# Designing a nanobody against a BrnT family toxin

The target is a BrnT family toxin from Deinococcus, or possibly one domain of it. Its site combines hydrophobic side chains on β-strands with the end of a helix, an acidic loop and residues near both termini.

Target sequence: MEFNWDFANLEHIARHKVEPEEAEEAATDPDAVSQPAHRGPGGQARFAFIGATEAGRLLVVVLEPRGEKARVVTARPASTEERRRYELQE

Starting nanobody: QLQLVESGGGLVQPGGSLRLSCEASGFTFSTYDNGWYRQAPGKQRELVAFISTRGNTYYADSVKGRFTISRDNAKNTVYLQMNSLRPEDTAIYYCATGENPLALIIESGLYWGKGTPVTVSS

Modelled complex:
């Protein structure tokens, strides 16, 4: 799995104190929970996941497909409700 | 070796129903996420639905409310129940497995079945 990183999205997730490695780990969690996402400004499909990092941190990661790569649009800590949804999934 | 075999396709009238099955062998099915895709003639393959190992589901807008994905780990099988079928649902339907939901979305590192044709026509 390859990710599309540039200054803009690196700077954006840094505002949430999220490292690119953490976003990648959460986005590739086999147990990630999908949730609705708004389309991008150009109508691009977006996908949102609640996922865990290897250290156990729960993040929400919003992604746009870019060919065979994924672009992280944003990544932030999961809210209390989002954490509950991740933990209660079956 | 890993194998995925789809079945349940065929000819059906508009408004009808079909249930597709994808049986896996040669691996522990419960550790992989599963997706159904379709490809109509002259069009790109598209993700229809996926189901994660924990049972979380995703549906493309075009099929939401009409199609249901499910899995039976005891039978190593994933199903796609297709209701209220329309002529635009005509395609070859493919089952695939992947390591995570993102892999299914971007079609990265997937293992594919051979496909089962579905025709919706009066």
């Amino acid at each position: 799995m390859e990710f599309n990183w540039d200054f803009a999205n690196l700077e954006h997730i840094a505002r949430h104190k999220v490292e690119p490695e953490e976003a990648e780990e959460a986005a590739t969690d086999p147990d990630a929970v999908s949730q609705p996402a708004h389309r991008g400004p150009g109508g691009q499909a977006r996908f949102a996941f609640i996922g865990a990092t290897e250290a156990g941190r729960l993040l929400v990661v919003v992604l746009e497909p870019r060919g065979e790569k994924a672009r992280v649009v944003t990544a932030r800590p999961a809210s209390t409700e989002e954490r509950r949804r991740y933990e209660l999934q079956e | 070796q890993l194998q995925l075999v789809e079945s349940g396709g065929g000819l059906v009238q508009p408004g009808g129903s079909l249930r597709l099955s994808c049986e896996a062998s040669g691996f522990t099915f419960s550790t992989y996420d599963n997706g159904w895709y379709r490809q109509a003639p002259g069009k790109q393959r598209e993700l229809v639905a996926f189901i994660s190992t924990r049972g979380n589901t995703y549906y493309a807008d075009s099929v939401k409310g009409r199609f249901t994905i499910s899995r039976d780990n005891a039978k190593n099988t994933v199903y796609l129940q297709m209701n209220s079928l329309r002529p635009e649902d005509t395609a070859i339907y493919y089952c695939a497995t992947g390591e995570n939901p993102l892999a299914l979305i971007i079609e990265s590192g997937l293992y594919w079945g051979k496909g089962t044709p579905v025709t919706v026509s009066s």

All structures and binding outcomes here are computed predictions, with no experimental measurement behind them. Numbering runs sequentially along each chain, without an antibody scheme.

Initially, the binder's CDR2 meets target Asp31, Val33, Phe47 and Gln89, while CDR3 covers a largely hydrophobic surface around target Met1, Phe3, Phe49 and Leu63. Each variant makes replacements in the best binder so far, called the incumbent.

## 1. Thr31→Arg

Binder Thr31, in CDR1, has no lasting target contact. Its replacement is predicted to be neutral, so the starting design remains the incumbent. Arginine finds no partner either, and binder Asn56 lets go of target Gln89 at no evident cost.

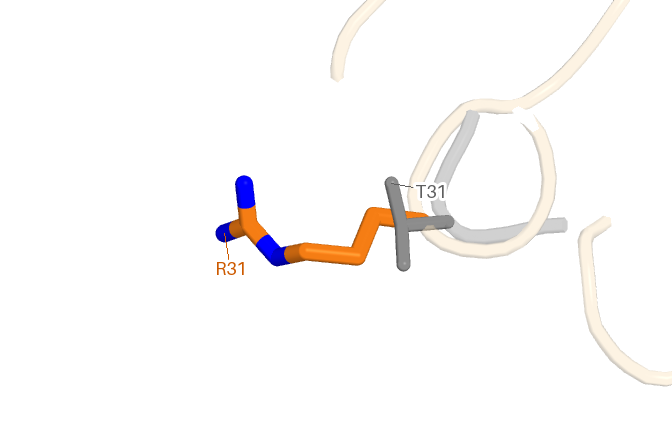
Thr31→Arg appears with the old side chain gray and the new orange; target residues, blue in close-ups, are too distant to draw here. Here and below, any dashes link polar atoms that lie close in one sampled model; the discussion ignores those that don't recur across predictions.

## 2. Asn100→Ala and Ile106→Leu

In CDR3, Asn100 hydrogen-bonds to the backbone of target Thr28, and binder Ile106 rests against target Met1, Pro65 and Lys69. The modelled interface deteriorates. Leucine keeps those partners and adds target Ala70, but alanine only grazes the surface. Losing the amide's hydrogen bond is a plausible cause, although neither replacement is isolated.

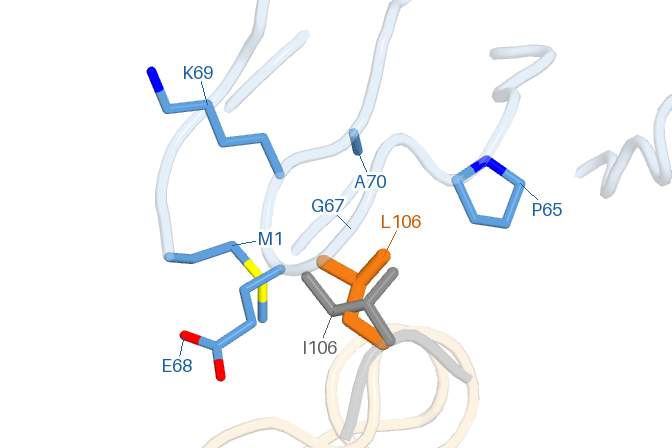
Ile106→Leu is shown with target Met1, Pro65, Lys69 and Ala70.

## 3. Thr31→Asp and Leu102→Ile

Binder Thr31 lies clear of the target, whereas CDR3's Leu102 nestles among target Met1, Phe3, Ala27, Phe49, Leu63 and Ala70. This variant is a poorer predicted binder. Aspartate makes no steady contact, isoleucine misses target Phe49 and Ala70, and binder Arg54 and Asn100 lose their hydrogen bonds to the target backbone. Either the altered branching or extra negative charge against an acidic target could contribute.

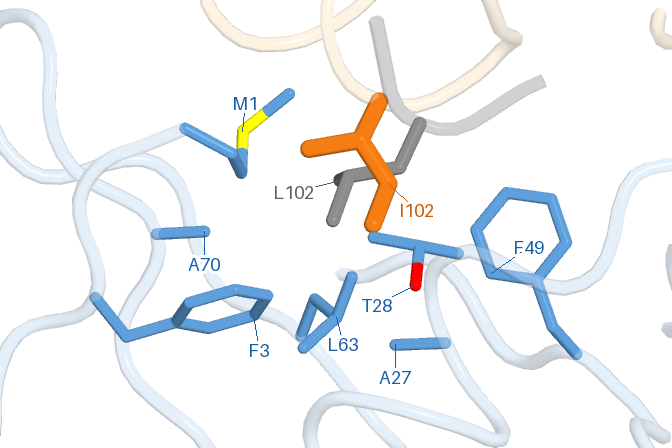
Leu102→Ile is shown among target Phe3, Ala27, Phe49, Leu63 and Ala70.

## 4. Leu102→Ile, Glu107→Arg and Gly109→Asn

Of these CDR3 residues, only Leu102, in its hydrophobic pocket, steadily touches the target. The modelled interaction gets much weaker. No reliable binding arrangement emerges, so contacts cannot explain the result. Reversing a charge or removing a flexible glycine might disturb the loop.

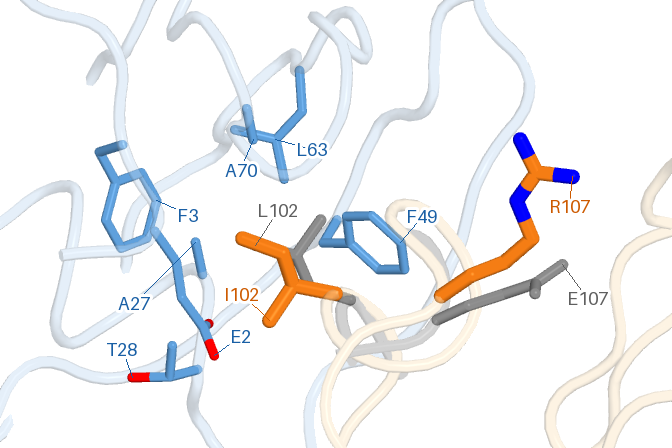
Leu102→Ile and Glu107→Arg are shown with target Glu2, Phe3, Phe49 and Leu63.

## 5. Ile105→Val

CDR3's Ile105 lies against target Phe47 and Phe49. Trimming it by one carbon is predicted to strengthen binding, and this variant becomes the incumbent. Valine still touches both rings, while binder Ile106 gains target Glu68 and Ala70. The smaller side chain may let its neighbour settle closer.

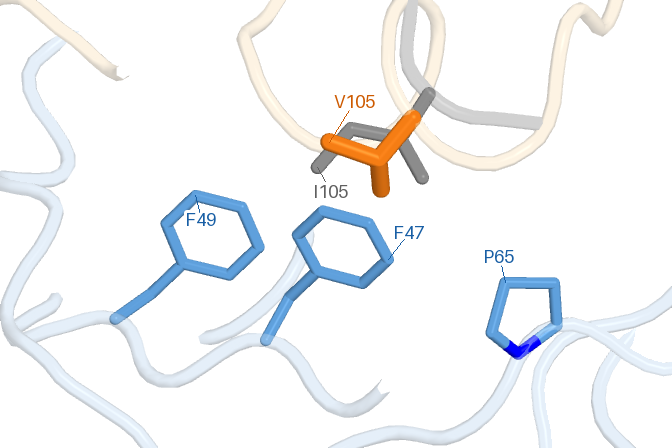
Ile105→Val is shown beside target Phe47, Phe49 and Pro65.

## 6. Tyr58→Lys, Glu99→Arg and Leu110→Ile

CDR2's Tyr58 leans on target Phe47. In CDR3, Glu99 brushes target Pro30, and binder Leu110 has no steady partner. Together the replacements are predicted to be strongly deleterious, and the binder cannot be placed with confidence. Exchanging an aromatic ring for a charged chain beside phenylalanine is a reasonable suspect, though the effects are not separated.

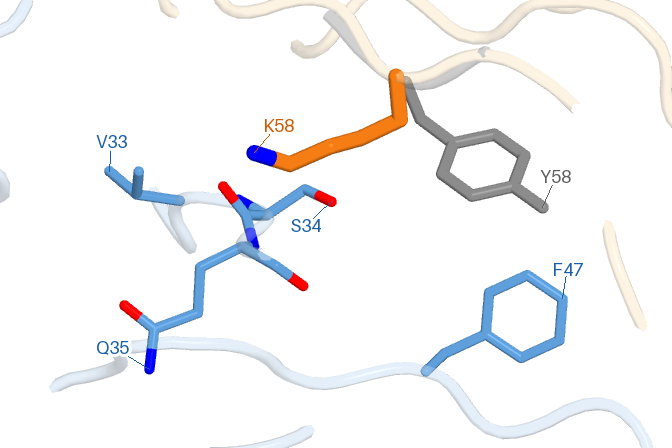
Tyr58→Lys is overlaid on the incumbent's pose, near target Val33, Ser34, Gln35 and Phe47.

## 7. Tyr58→Asn

Binder Tyr58, the partner of target Phe47, now changes alone. The result is a poorer predicted binder. Asparagine hydrogen-bonds to target Ser34 but gives up the ring contact, and binder Arg54 loses its salt bridge to target Asp31. The new polar bond apparently cannot make up for these losses.

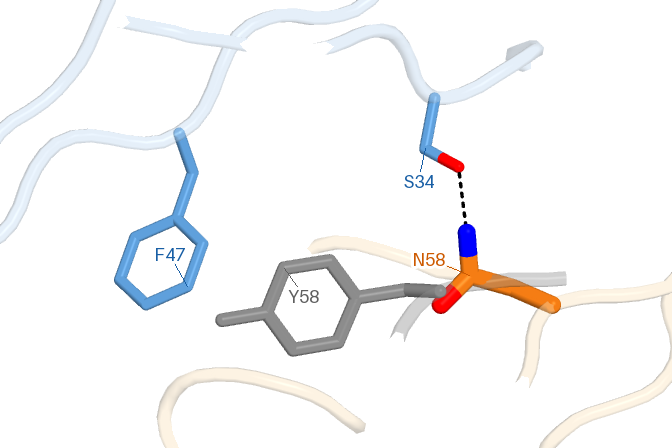
Tyr58→Asn is shown with target Ser34 and Phe47.

## 8. Tyr58→Asp

A short acidic side chain replaces the same binder ring beside target Phe47. This is predicted to weaken binding. Like asparagine, aspartate bonds to target Ser34 and leaves Phe47, with the same shifts elsewhere. Since amide and acid behave alike, the missing ring is a likelier cause than the charge.

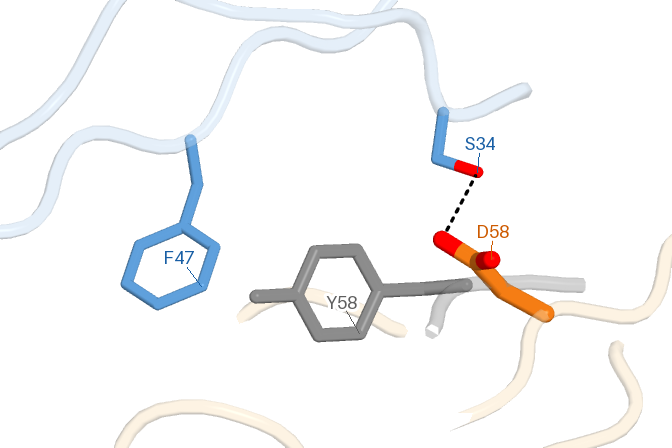
Tyr58→Asp is shown with target Ser34 and Phe47.

## 9. Pro101→Arg and Gly109→Asn

CDR3's Pro101 sits against target Pro30 and Phe49, while binder Gly109 has no regular contact. With both replaced, the modelled interface deteriorates. Arginine hydrogen-bonds to the backbone of target Asp29 and Ala32 and retains Phe49, but binder Asn100 loses its bond to target Thr28. Proline's rigidity may help position its neighbour, although the glycine replacement could also matter.

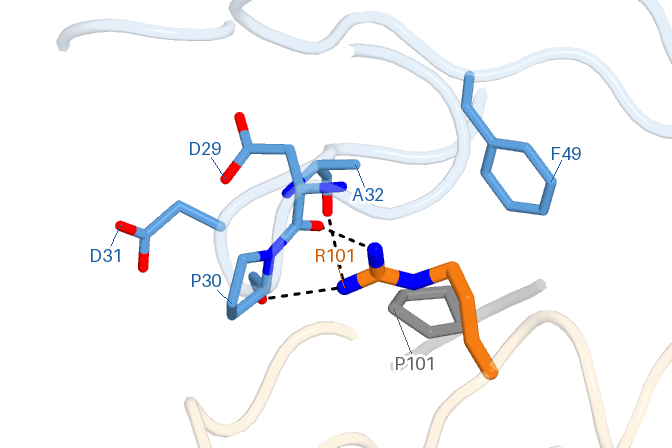
Pro101→Arg is shown with target Asp29, Pro30, Ala32 and Phe49.

## 10. Gly55→Ala and Pro101→Thr

CDR2's Gly55 makes no persistent contact; binder Pro101 spans target Pro30 and Phe49. The pair is predicted to be deleterious. Alanine remains unengaged, threonine only skims target Phe49, and binder Asn100 again loses its hydrogen bond. The recurrence suggests that proline shapes the loop, without isolating its effect.

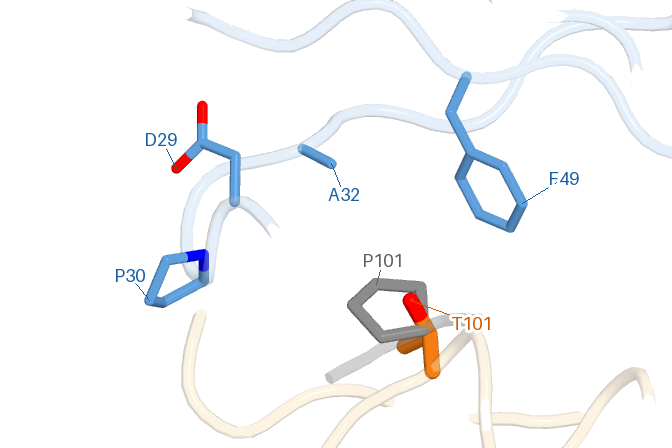
Pro101→Thr is shown near target Asp29, Pro30, Ala32 and Phe49.

## 11. Leu102→Met

Binder Leu102 occupies the pocket that includes target Phe3, Phe49, Leu63 and Ala70. With methionine, the modelled interaction gets weaker. It stays in the pocket but misses target Phe49 and Ala70. Binder Asn100 also loses its hydrogen bond, and binder Ile106 leaves target Lys69. A flexible, unbranched chain may brace the surrounding loop less well.

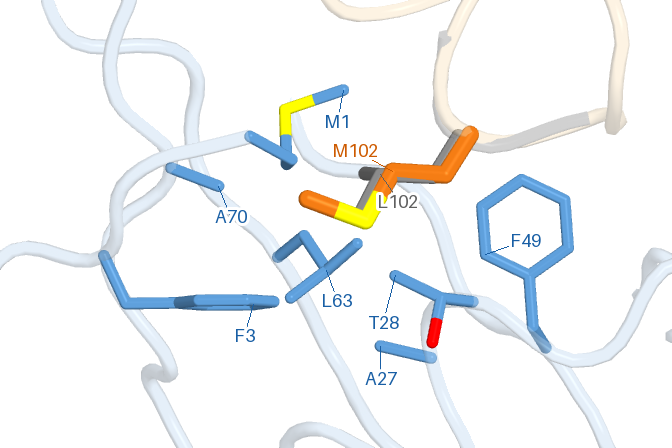
Leu102→Met is shown among target Phe3, Thr28, Phe49, Leu63 and Ala70.

## 12. Tyr58→Phe

This replacement removes just the hydroxyl from the binder ring that touches target Phe47. Predicted binding is essentially unchanged, and the incumbent keeps tyrosine. Phenylalanine preserves the contact. Set beside asparagine and aspartate, it suggests that the ring matters and the hydroxyl is dispensable.

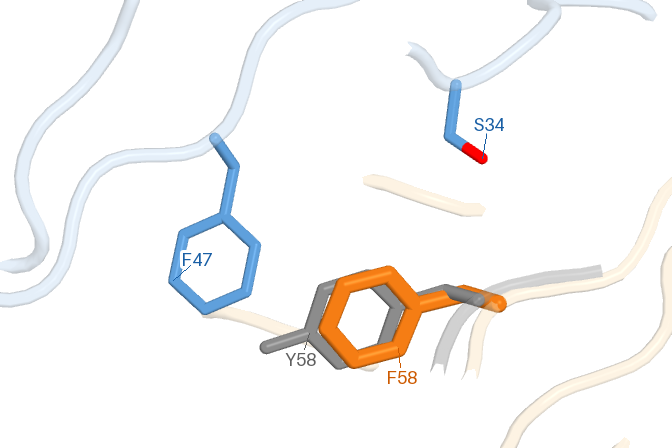
Tyr58→Phe is shown with target Ser34 and Phe47.

## 13. Thr31→Arg and Thr53→Arg

Binder Thr31 still lacks a partner, and CDR2's Thr53 only grazes target Asp31 in the incumbent. The modelled interface improves, and both replacements are carried forward. Binder Arg31 makes no steady contact and Arg53 merely brushes target Pro30, so contacts explain little. Longer-range attraction to the acidic target is possible. The neutral result in variant 1 points toward binder Arg53, though in a different background.

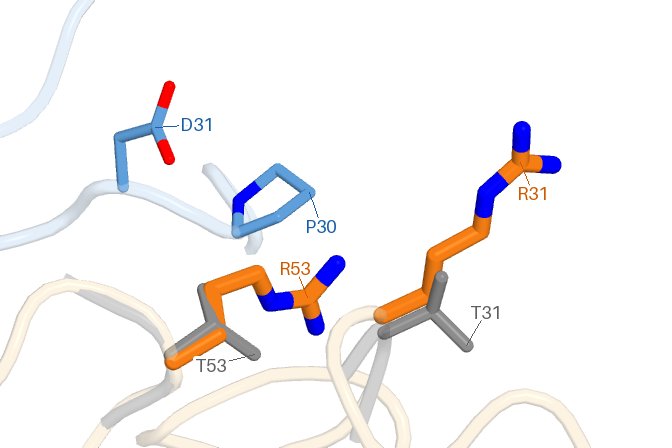
Thr53→Arg and Thr31→Arg are shown with target Pro30 and Asp31.

## 14. Arg53→Ala, Arg54→His and Ser108→Leu

Binder Arg53 skims target Pro30, binder Arg54 touches target Gln89 and forms a salt bridge with target Asp31, and CDR3's Ser108 meets target Met1. The combination is predicted to weaken binding. Alanine loses contact, histidine offers a hydrogen bond in place of the salt bridge, and leucine adds target Glu68. Removing positive charge beside the acidic loop probably outweighs the gains, which include a salt bridge between binder Asp61 and target Arg39.

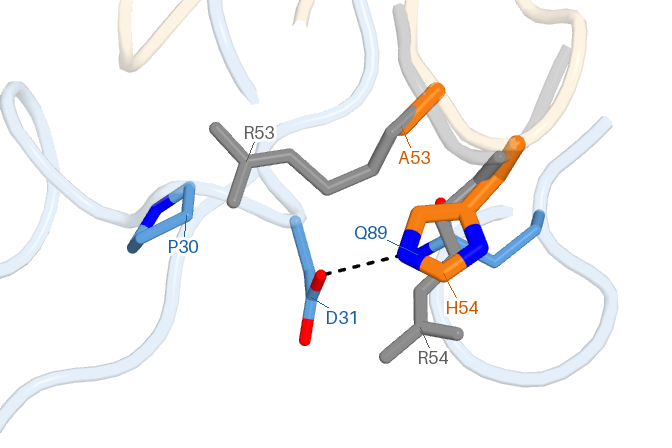
Arg54→His and Arg53→Ala are shown with target Pro30, Asp31 and Gln89.

## 15. Asp33→Ser, Glu99→Arg and Leu110→Ile

CDR1's Asp33 and CDR3's Glu99 both lightly touch target Pro30; binder Leu110 has no lasting contact. This variant is a better predicted binder and becomes the incumbent. The new side chains touch no more than the old, but the salt bridge to target Asp31 passes from binder Arg54 to Arg53. Removing acids near the acidic loop may relieve repulsion, though no single replacement can take the credit. Since two of these replacements also occur in variant 6, suspicion there falls more heavily on Tyr58→Lys.

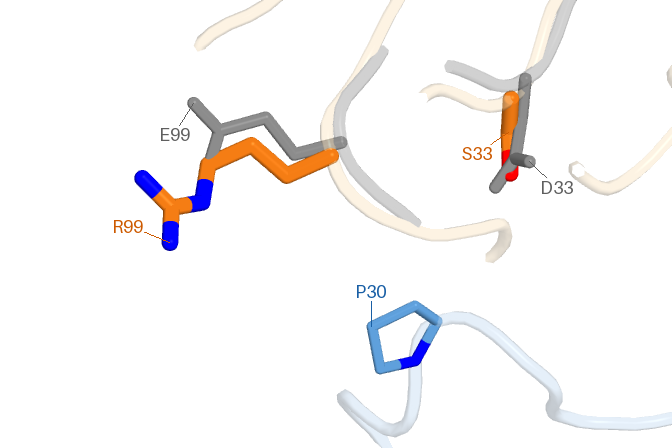
Asp33→Ser and Glu99→Arg are shown beside target Pro30.

## 16. Tyr58→Val and Ser108→Gly

Binder Tyr58 rests on target Phe47, and binder Ser108 on target Met1. The modelled interface deteriorates sharply, leaving no trustworthy pose to inspect. Valine is hydrophobic but may be too short to stand in for a ring, and glycine could loosen CDR3.

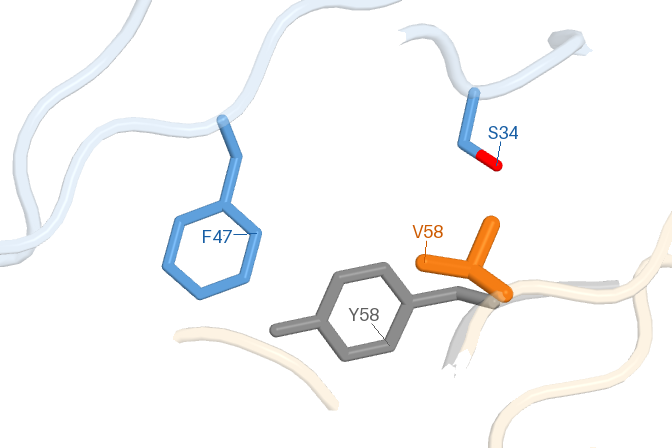
Tyr58→Val is overlaid on the incumbent's pose, beside target Ser34 and Phe47.

## 17. Leu102→Ile

Binder Leu102, still enclosed by target Phe3, Phe49, Leu63 and their neighbours, becomes isoleucine with no accompanying change. The replacement is predicted to be neutral, so leucine stays. Isoleucine misses target Phe49 and Ala70 but gains Thr28, while binder Val105 regains target Phe49. Unlike methionine, it also leaves binder Asn100's hydrogen bond intact, which may explain the difference. The setbacks in variants 3 and 4 may therefore reflect their other replacements or the earlier background.

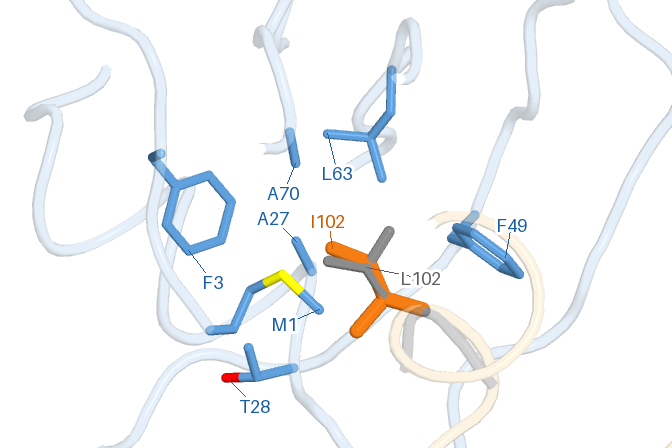
Leu102→Ile is shown among target Phe3, Thr28, Phe49, Leu63 and Ala70.

## The final design

The best design is variant 15, a far better predicted binder than the start. It carries Thr31→Arg, Asp33→Ser, Thr53→Arg, Glu99→Arg, Ile105→Val and Leu110→Ile.

Final sequence: QLQLVESGGGLVQPGGSLRLSCEASGFTFSRYSNGWYRQAPGKQRELVAFISRRGNTYYADSVKGRFTISRDNAKNTVYLQMNSLRPEDTAIYYCATGRNPLALVIESGIYWGKGTPVTVSS

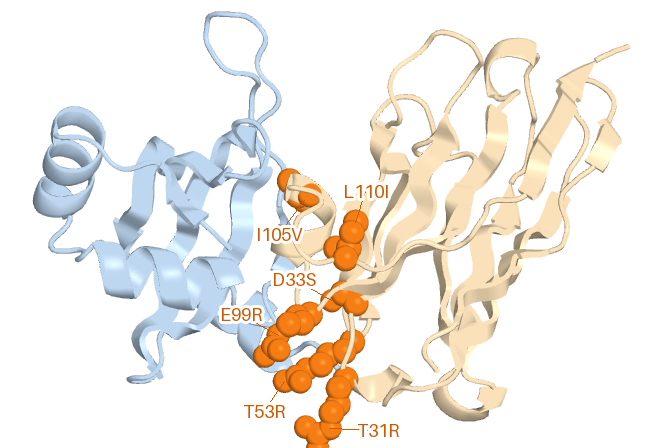
The whole complex shows the target in pale blue and the binder in pale orange, with side chains that differ from the start as orange spheres.

## What this target wants from a binder

The predictions favor a hydrophobic CDR3 core: Pro101 against target Pro30 and Phe49, a branched leucine or isoleucine at binder position 102, a compact valine at 105, and Ile106 against target Met1 and Pro65. Binder Asn100 appears worth keeping, since every variant seen to lose its bond to target Thr28 is a poorer predicted binder.

In CDR2, they favor tyrosine or phenylalanine at position 58, facing target Phe47, and arginines at binder positions 53 and 54, beside target Asp31. Binder Phe50, Asn56 and Thr57 add support around target Ser34 in the final model. Around the rim, less negative and more positive charge seems helpful, although that evidence comes from combined replacements.

The predictions argue against short polar residues at binder position 58 and methionine at 102, and more tentatively against replacing Pro101 or stripping CDR2 of its arginines. At this site, a new hydrogen bond does not appear to repay the loss of well-fitted packing.